The target is bacterial ribosomal RNA large subunit methyltransferase H.

Target sequence: MKCNIISIGHKPTNWESEGIKYYVKQLPKNCLINFIDIKGKQHPKMKKDEVLKLEKELILDKLDPANKIIVCDISGKKLSSINLSRMIQKSLNINEDIAFIIGGSYGLSEEIVKKANFILSVSDLTFPHRLFKIMLIEQIYRSFSIINNMPYHK

Starting antibody Fv, numbered sequentially along each chain: VH: QVQLVQSGAEVKKPGSSVKVSCKASGGTFNKHAISWVRQAPGQGLEYLGEVNALYGFTNYNKKFKGRVTITADKSTSTAYMELSSLRSEDTAVYYCARLEVLKGKGKPRVEYWGQGTMVTVSS VL: DVVMTQSPLSLPVTLGQPASISCRSSQSLLQLGYINSLNWFQQRPGQSPRRLIYKTSDRFSGVPDRFSGSGSGTDFTLKISRVEAEDVGVYYCMQDQELQDTFGQGTKLEIK

The predicted pose of the binder on its target:
Amino acid sequence: MKCNIISIGHKPTNWESEGIKYYVKQLPKNCLINFIDIKGKQHPKMKKDEVLKLEKELILDKLDPANKIIVCDISGKKLSSINLSRMIQKSLNINEDIAFIIGGSYGLSEEIVKKANFILSVSDLTFPHRLFKIMLIEQIYRSFSIINNMPYHK
Amino acid sequence: QVQLVQSGAEVKKPGSSVKVSCKASGGTFNKHAISWVRQAPGQGLEYLGEVNALYGFTNYNKKFKGRVTITADKSTSTAYMELSSLRSEDTAVYYCARLEVLKGKGKPRVEYWGQGTMVTVSS
Amino acid sequence: DVVMTQSPLSLPVTLGQPASISCRSSQSLLQLGYINSLNWFQQRPGQSPRRLIYKTSDRFSGVPDRFSGSGSGTDFTLKISRVEAEDVGVYYCMQDQELQDTFGQGTKLEIK
């Protein structure tokens, strides 16, 4: 299975890369994480709608529509770690790749959200975009630990 | 070209159990789940559950979790659905199915169905 | 528990004319966080079911383009632009959430 992490933002710093690497190296060989980092189109004079339209086009260019598409948004629904693992299990069951989409500072366009299969909220707390990516990778790792009946999840 | 071939029709008494087999050929068995669906005469479709032989996980419709057991045997490429404590309401055609996303550009979805197994519960 | 309700239950149609089948969920699938989780199945007389539509609007391999799906939230529709004789059968909607998959009660399509 391939998990595509599509995010609007800069490439990770050394600290973020080490945090991401810590969890990615522990994933089973049948889970391949692919990071697709799209540079944000932030301009002080651009309107929100113009930014969202440009980001939408960039995301669609990188998105495989055959993937299960999970949009990460604070307005979405929270899943327990067990239920997230079940969602991943269902994609494993049919050889389906997954795309997680993380928007920029204005969130995601309505058109991107409408293409999703699920709208996921990770937390009610506000996190820096860079820390959120590490948290998502940890939750993916945790899901595979549940799937493989490993002692990590308690 | 995957084929799913189910075991033959069965007649059972109330209170007994039935075990229906679904043998897969022409593809990779253990990487994809086998799902089970039933259809009572003149009625609609009802999901029972599924099994993935590679990862060893199952999912059951809550309605049947206590009576349905779904298993797989990798060595024979065969999935099984066992329904216990049979009632007349369990009289139905039982189907197995497999859904997969093909590799390559476009990644089309394909679904294979068994021919169905009639299970009749009568006294 | 999410209940899927179809209408009509019986649909007589003249060959070459359009047909439309509705499916309504008892809870908004969108409010549950699910978008594009609706499926449509066809069962021809004496045959096993086959999936026509997944992700609300995406056709399975080999499904003719006269079949289209749409909808969101609570209301979903399968349309057949021009009914052909081979389209006779029973049509089911199904929501596929990881916790439970549930079907509608079926719509029998017949040629007048």

All structures here are computed rather than measured, so every effect on binding is a prediction.

Round 1 makes the heavy-chain substitution V101N in CDR-H3. Val101 rests against target Ile94, and their backbones share a hydrogen bond. In the event of this substitution, affinity for the target will probably fall sharply. The variant cannot be placed reliably on the target, so its contacts are unknown. Asparagine is close to valine in size, which suggests that the difficulty lies in setting a polar amide against a hydrocarbon side chain.

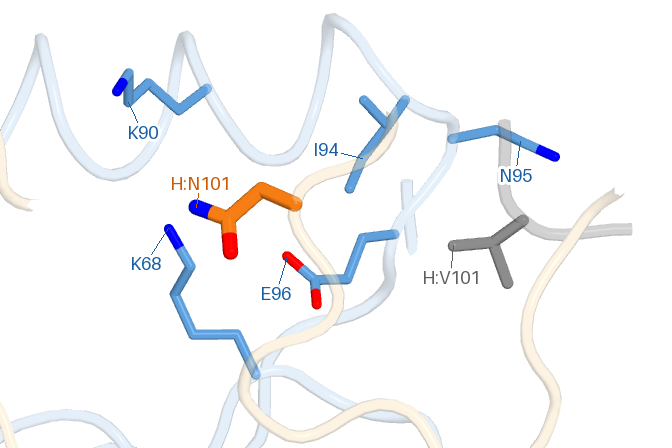
Heavy-chain V101N laid onto the parent's pose, with the old side chain gray, the new one orange and target residues, including Ile94, Asn95 and Glu96, blue. Dashes in these pictures mark polar contacts in a single prediction; the text goes by what most predictions agree on, which may be fewer bonds.

Round 2 combines heavy-chain A33Q and F57Q. Ala33, in CDR-H1, lies against target Asn93 and bonds to it backbone to backbone, while Phe57, in CDR-H2, covers target Gln89, Leu92, Asn93 and Ile147. Owing to the pair, the complex is predicted to weaken greatly. No dependable pose emerges. Crowding at position 33 and loss of nonpolar surface at position 57 are both plausible causes.

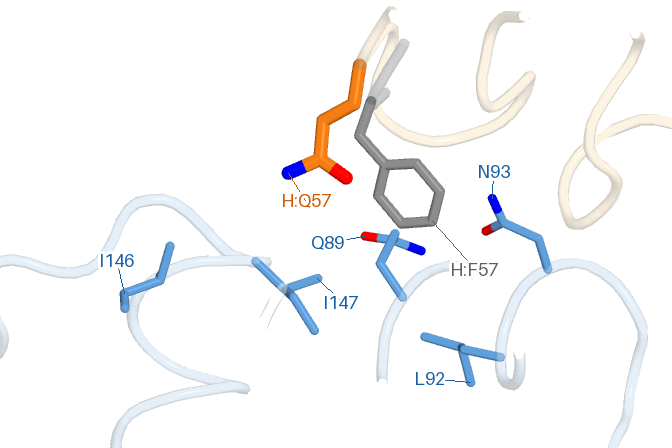
Heavy-chain F57Q beside target Gln89, Leu92, Asn93 and Ile147.

Round 3 pairs heavy-chain A33L, again facing target Asn93, with light-chain Q97E in CDR-L3, where the Gln97 backbone hydrogen-bonds to target Lys90. After these substitutions, predicted affinity is far lower, and the binding geometry is again uncertain. Both variants that enlarge Ala33 fare badly, suggesting little room there, although neither tests that change alone.

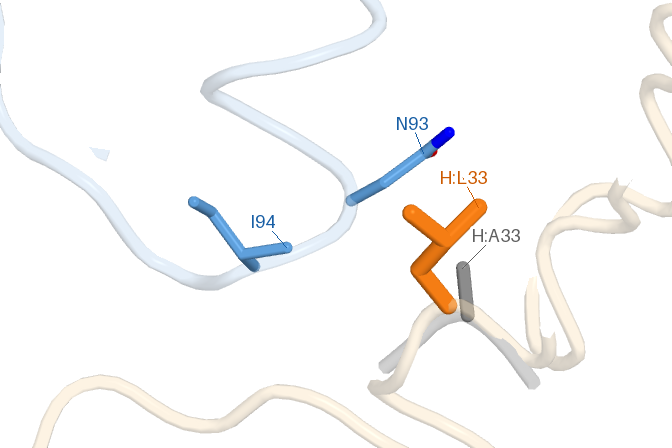
Heavy-chain A33L beside target Asn93 and Ile94.

Round 4 introduces heavy-chain T58I in CDR-H2, where Thr58 has no lasting contact with the target. With this substitution, affinity will probably increase, and the variant becomes the parent. Ile58 also stays clear of the target. The new contacts are distant: light-chain Leu32 meets target Phe118 and bonds to the backbone of target Ile119, which light-chain Tyr34 also touches. The effect may be indirect, but the contacts do not explain how it arises.

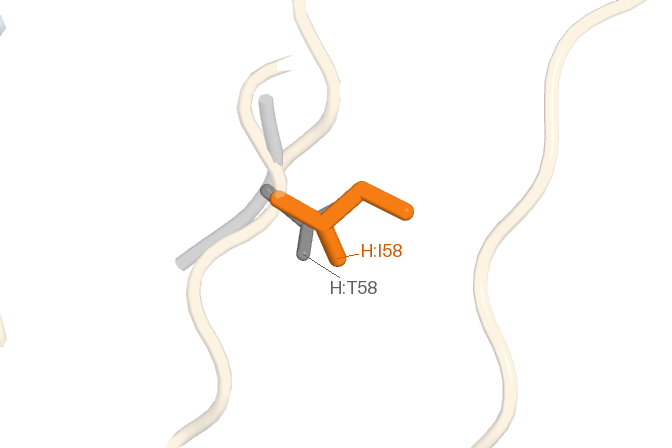
Heavy-chain T58I, with the old binder laid onto the new pose and no target residue near enough to draw.

Round 5 makes light-chain Q97A, at a glutamine that only grazes target Lys90 in this parent. Owing to Q97A, the modelled complex strengthens, and the substitution is carried forward. Ala97 is just as marginal a contact. Elsewhere, heavy-chain Val101 and light-chain Gly33 gain backbone hydrogen bonds to target Asn95 and Ile119 respectively, and light-chain Tyr34 reaches target Met87, while a few other contacts lapse. Trimming a little-used side chain may let the loops settle more favorably.

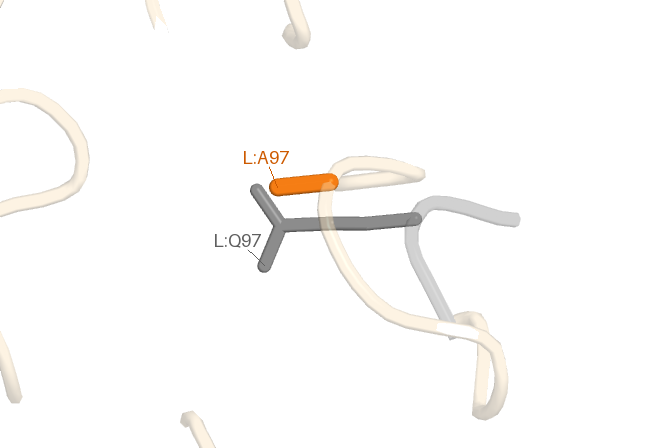
Light-chain Q97A, with no target residue near enough to draw.

Round 6 joins heavy-chain Y55H to light-chain L32I. Tyr55, in CDR-H2, hydrogen-bonds to target Asn30 and leans on it and on target Leu92. Leu32, in CDR-L1, brushes target Lys77 and Phe118. After the two substitutions, computed affinity is lower. Both new residues keep the old contacts, and heavy-chain Asn52 adds packing against target Asn93, so the contacts leave the loss unexplained.

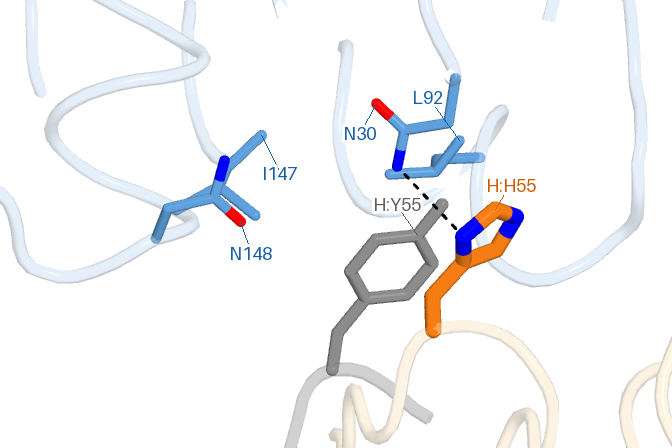
Heavy-chain Y55H among target Asn30, Leu92, Ile147 and Asn148.

Round 7 makes heavy-chain Y55F, removing the hydroxyl from the ring that meets target Asn30 and Leu92. In this event, affinity will probably stay about level, and the parent is retained. Phe55 gives up Asn30 and lies against target Leu92 and Ile147, while heavy-chain Phe57 leaves those two for target Asn93. The rearranged packing may offset the lost hydrogen bond.

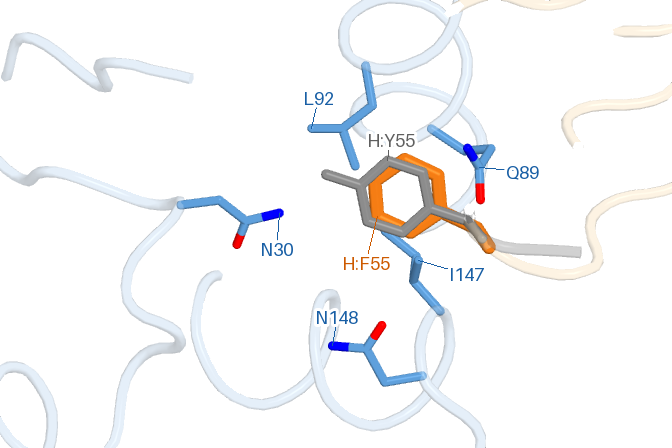
Heavy-chain Y55F among target Asn30, Gln89, Leu92 and Ile147.

Round 8 tests heavy-chain F57I, at a ring that contacts target Gln89, Leu92 and Ile147. With isoleucine in its place, the complex is predicted to hold much as before, and the parent stands. Ile57 keeps Gln89 and Ile147, heavy-chain Glu50 gains a hydrogen bond to target Asn93, and heavy-chain Val101 loses its bond to target Asn95. A nonpolar side chain seems sufficient here even without a ring.

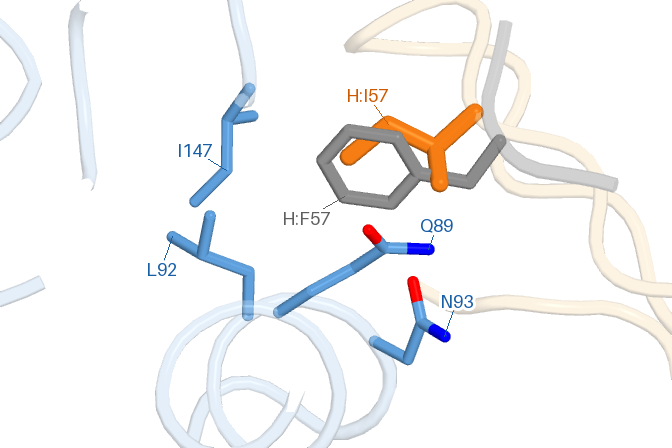
Heavy-chain F57I beside target Gln89, Leu92, Asn93 and Ile147.

Round 9 combines heavy-chain V101M with the light-chain reversion A97Q. Val101 lies along target Ile94, Asn95 and Glu96, with backbone hydrogen bonds to the first two, and Ala97 skims target Lys90. After both changes, expected affinity is much lower. Met101 retains Ile94 and Glu96 but loses Asn95, Gln97 remains peripheral, and CDR-L1 sheds contacts with target Met87, Phe118 and Ile119. The reversion probably forfeits the gain of round 5, and the long, flexible methionine may also fit less well than valine.

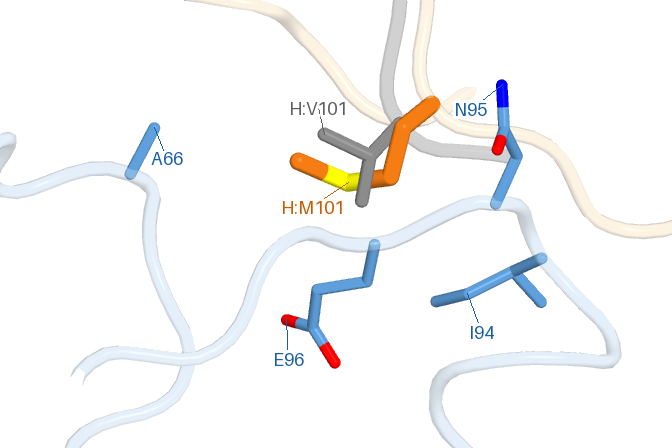
Heavy-chain V101M beside target Ala66, Ile94, Asn95 and Glu96.

Round 10 makes light-chain L32V, shortening a residue in glancing contact with target Lys77 and Phe118. Given this substitution, affinity will probably decrease. Val32 makes no persistent contact, and neighboring Gly33 loses its backbone bond to target Ile119, while several heavy-chain contacts rearrange. Valine and the isoleucine of round 6 both branch at the beta carbon, which may suit this loop poorly, though only valine is tested alone.

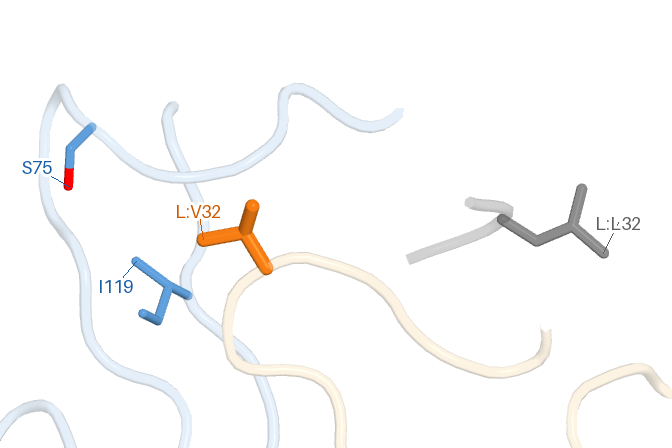
Light-chain L32V near target Ser75 and Ile119, with the old binder laid onto the new pose.

Round 11 couples heavy-chain Y55H with light-chain N36D. Tyr55 contacts target Asn30 and Leu92, and Asn36, in CDR-L1, hydrogen-bonds to the backbone of target Lys114 and Ala116. Owing to these substitutions, the modelled complex weakens severely. His55 turns to target Gln89, Leu92 and Ile147, Asp36 disengages, and light-chain Ile35 loses its backbone bond to target Asn117. Aspartate cannot donate hydrogen bonds to backbone carbonyls as asparagine can, a likely cost, but the histidine may contribute too.

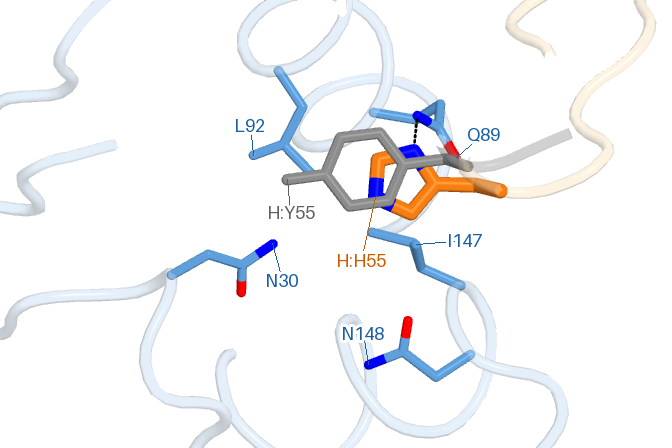
Heavy-chain Y55H among target Asn30, Gln89, Leu92 and Ile147.

Round 12 makes light-chain I35L and E98L. Ile35, in CDR-L1, touches target Val113 and Ile119 and pairs with the backbone of target Asn117. Glu98, in CDR-L3, bonds through its backbone to target Lys90. After the pair, predicted affinity is higher, and this variant becomes the parent. Both backbone bonds persist, Leu35 trades Val113 for target Ala116, and light-chain Asn36 adds a backbone bond to Asn117. A closer fit beside the target's strand is plausible, but neither substitution can be credited alone.

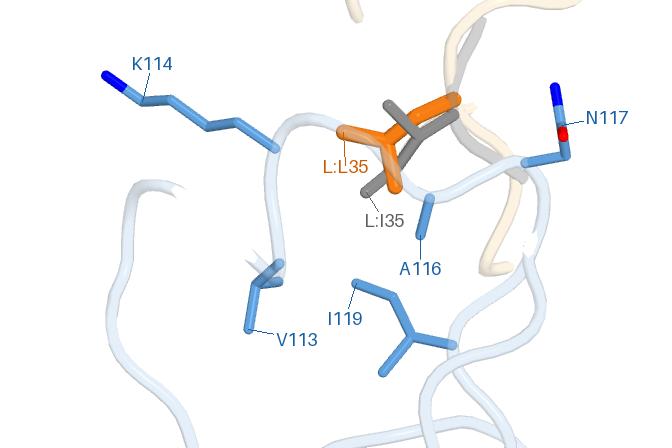
Light-chain I35L beside target Val113, Ala116, Asn117 and Ile119.

Round 13 introduces heavy-chain E50D in CDR-H2, where Glu50 scarcely reaches target Asn93. In the event of this shortening, affinity will probably stay put, so the parent is kept. Asp50 is equally marginal, and no other contact changes. The length of this acidic side chain appears to matter little.

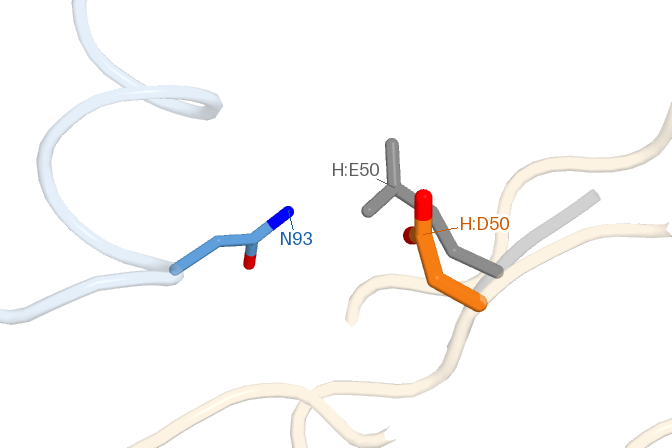
Heavy-chain E50D near target Asn93.

Round 14 makes heavy-chain H32N in CDR-H1, at a histidine resting on target Ile94. Following this change, the complex is expected to remain about as stable, and His32 stays. Asn32 preserves the packing and adds a hydrogen bond to the Ile94 backbone. That bond may merely repay the cost of stripping water from the two partners.

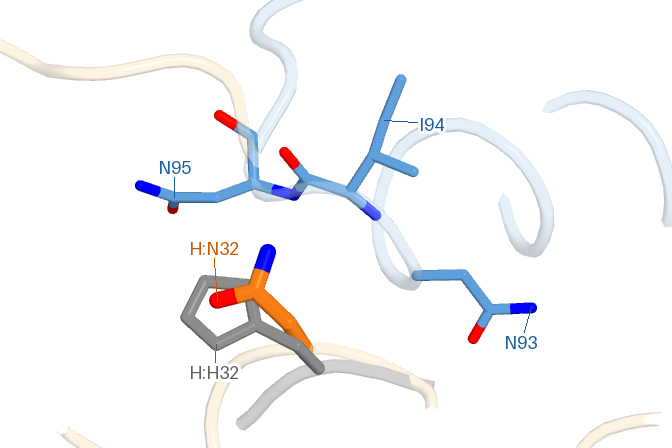
Heavy-chain H32N beside target Asn93, Ile94 and Asn95.

Round 15 combines heavy-chain K103T with light-chain G33M. Lys103, in CDR-H3, grazes target Asn95, and Gly33 shares a backbone hydrogen bond with target Ile119. After these substitutions, computed affinity is far lower. The binder shifts: Thr103 bonds to target Lys68 and Glu96, Met33 lies on target Arg86 and Met87, and target Ile94 loses its packing with heavy-chain Leu99 and its backbone bond to heavy-chain Val101. A bulky replacement for glycine could force this displacement, although the threonine's new bonds could also favor it.

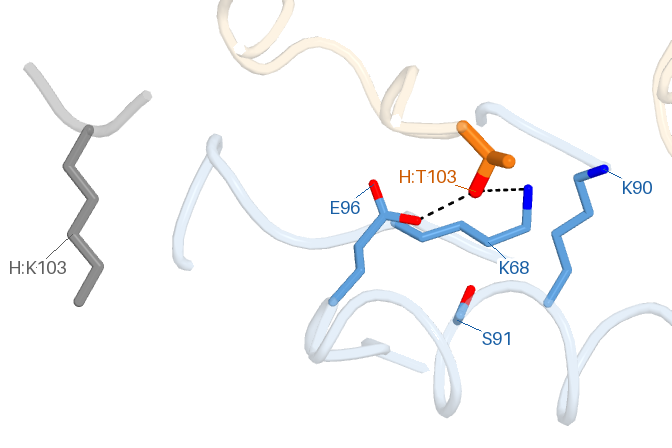
Heavy-chain K103T near target Lys68, Lys90, Ser91 and Glu96, with the old binder laid onto the new pose.

Round 16 makes light-chain L98W, at a leucine whose backbone bonds to target Lys90. With tryptophan there, affinity will probably decrease. Trp98 lies against target Asn83 but loses the Lys90 bond, and light-chain Lys55 releases the backbone of target Pro65. Since glutamate and leucine both preserve the Lys90 bond, the large indole may be pulling the backbone out of position.

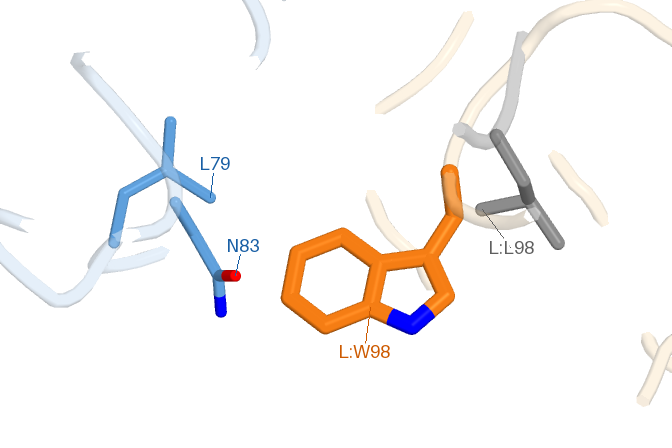
Light-chain L98W near target Leu79 and Asn83.

The best design overall is that of round 12, which carries heavy-chain T58I and light-chain I35L, Q97A and E98L. It is predicted to bind far better than the starting antibody.

Final sequence: VH: QVQLVQSGAEVKKPGSSVKVSCKASGGTFNKHAISWVRQAPGQGLEYLGEVNALYGFINYNKKFKGRVTITADKSTSTAYMELSSLRSEDTAVYYCARLEVLKGKGKPRVEYWGQGTMVTVSS VL: DVVMTQSPLSLPVTLGQPASISCRSSQSLLQLGYLNSLNWFQQRPGQSPRRLIYKTSDRFSGVPDRFSGSGSGTDFTLKISRVEAEDVGVYYCMQDALLQDTFGQGTKLEIK

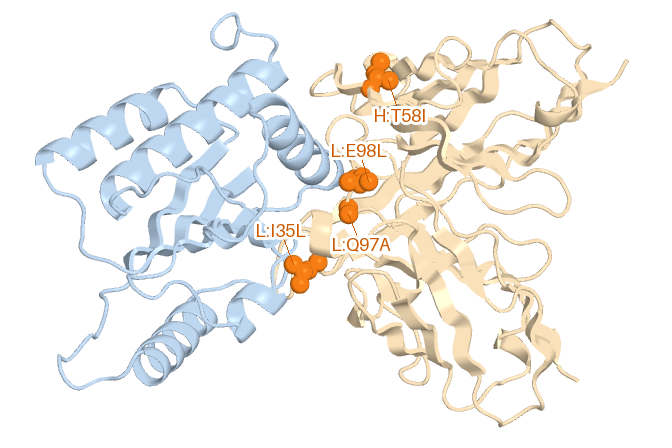
The whole final complex, with the target pale blue, the binder pale orange and side chains that differ from the start as orange spheres.

The predictions favor a binder that holds two stretches of target backbone and packs fitted side chains around them. At target Asn93 and Ile94, they favor a small residue at heavy-chain position 33 and a compact nonpolar one at 101, supported by heavy-chain Leu99 and histidine or asparagine at 32. The nearby surface around target Leu92 and Ile147 accepts tyrosine or phenylalanine at heavy-chain 55, and phenylalanine or isoleucine at 57. Along target Lys114 to Ile119, the preferred light-chain residues are Leu32, Gly33, an aliphatic residue at 35 and the hydrogen-bond donor Asn36.

Modelled salt bridges, untested by substitution, flank these sites: heavy-chain Lys107 with target Asp64 and Asp97, heavy-chain Arg109 with target Glu96, and light-chain Asp101 with target Lys90. Heavy-chain Ile58 and light-chain Ala97 are favored despite making little or no contact.

The predictions disfavor asparagine at heavy-chain 101, valine at light-chain 32 and tryptophan at light-chain 98. On the weaker evidence of paired substitutions, they also discourage bulk at position 33 of either chain, aspartate at light-chain 36, and heavy-chain His55, Gln57 or Met101. In these models, new side-chain contacts seldom make up for disturbing the backbone hydrogen bonds.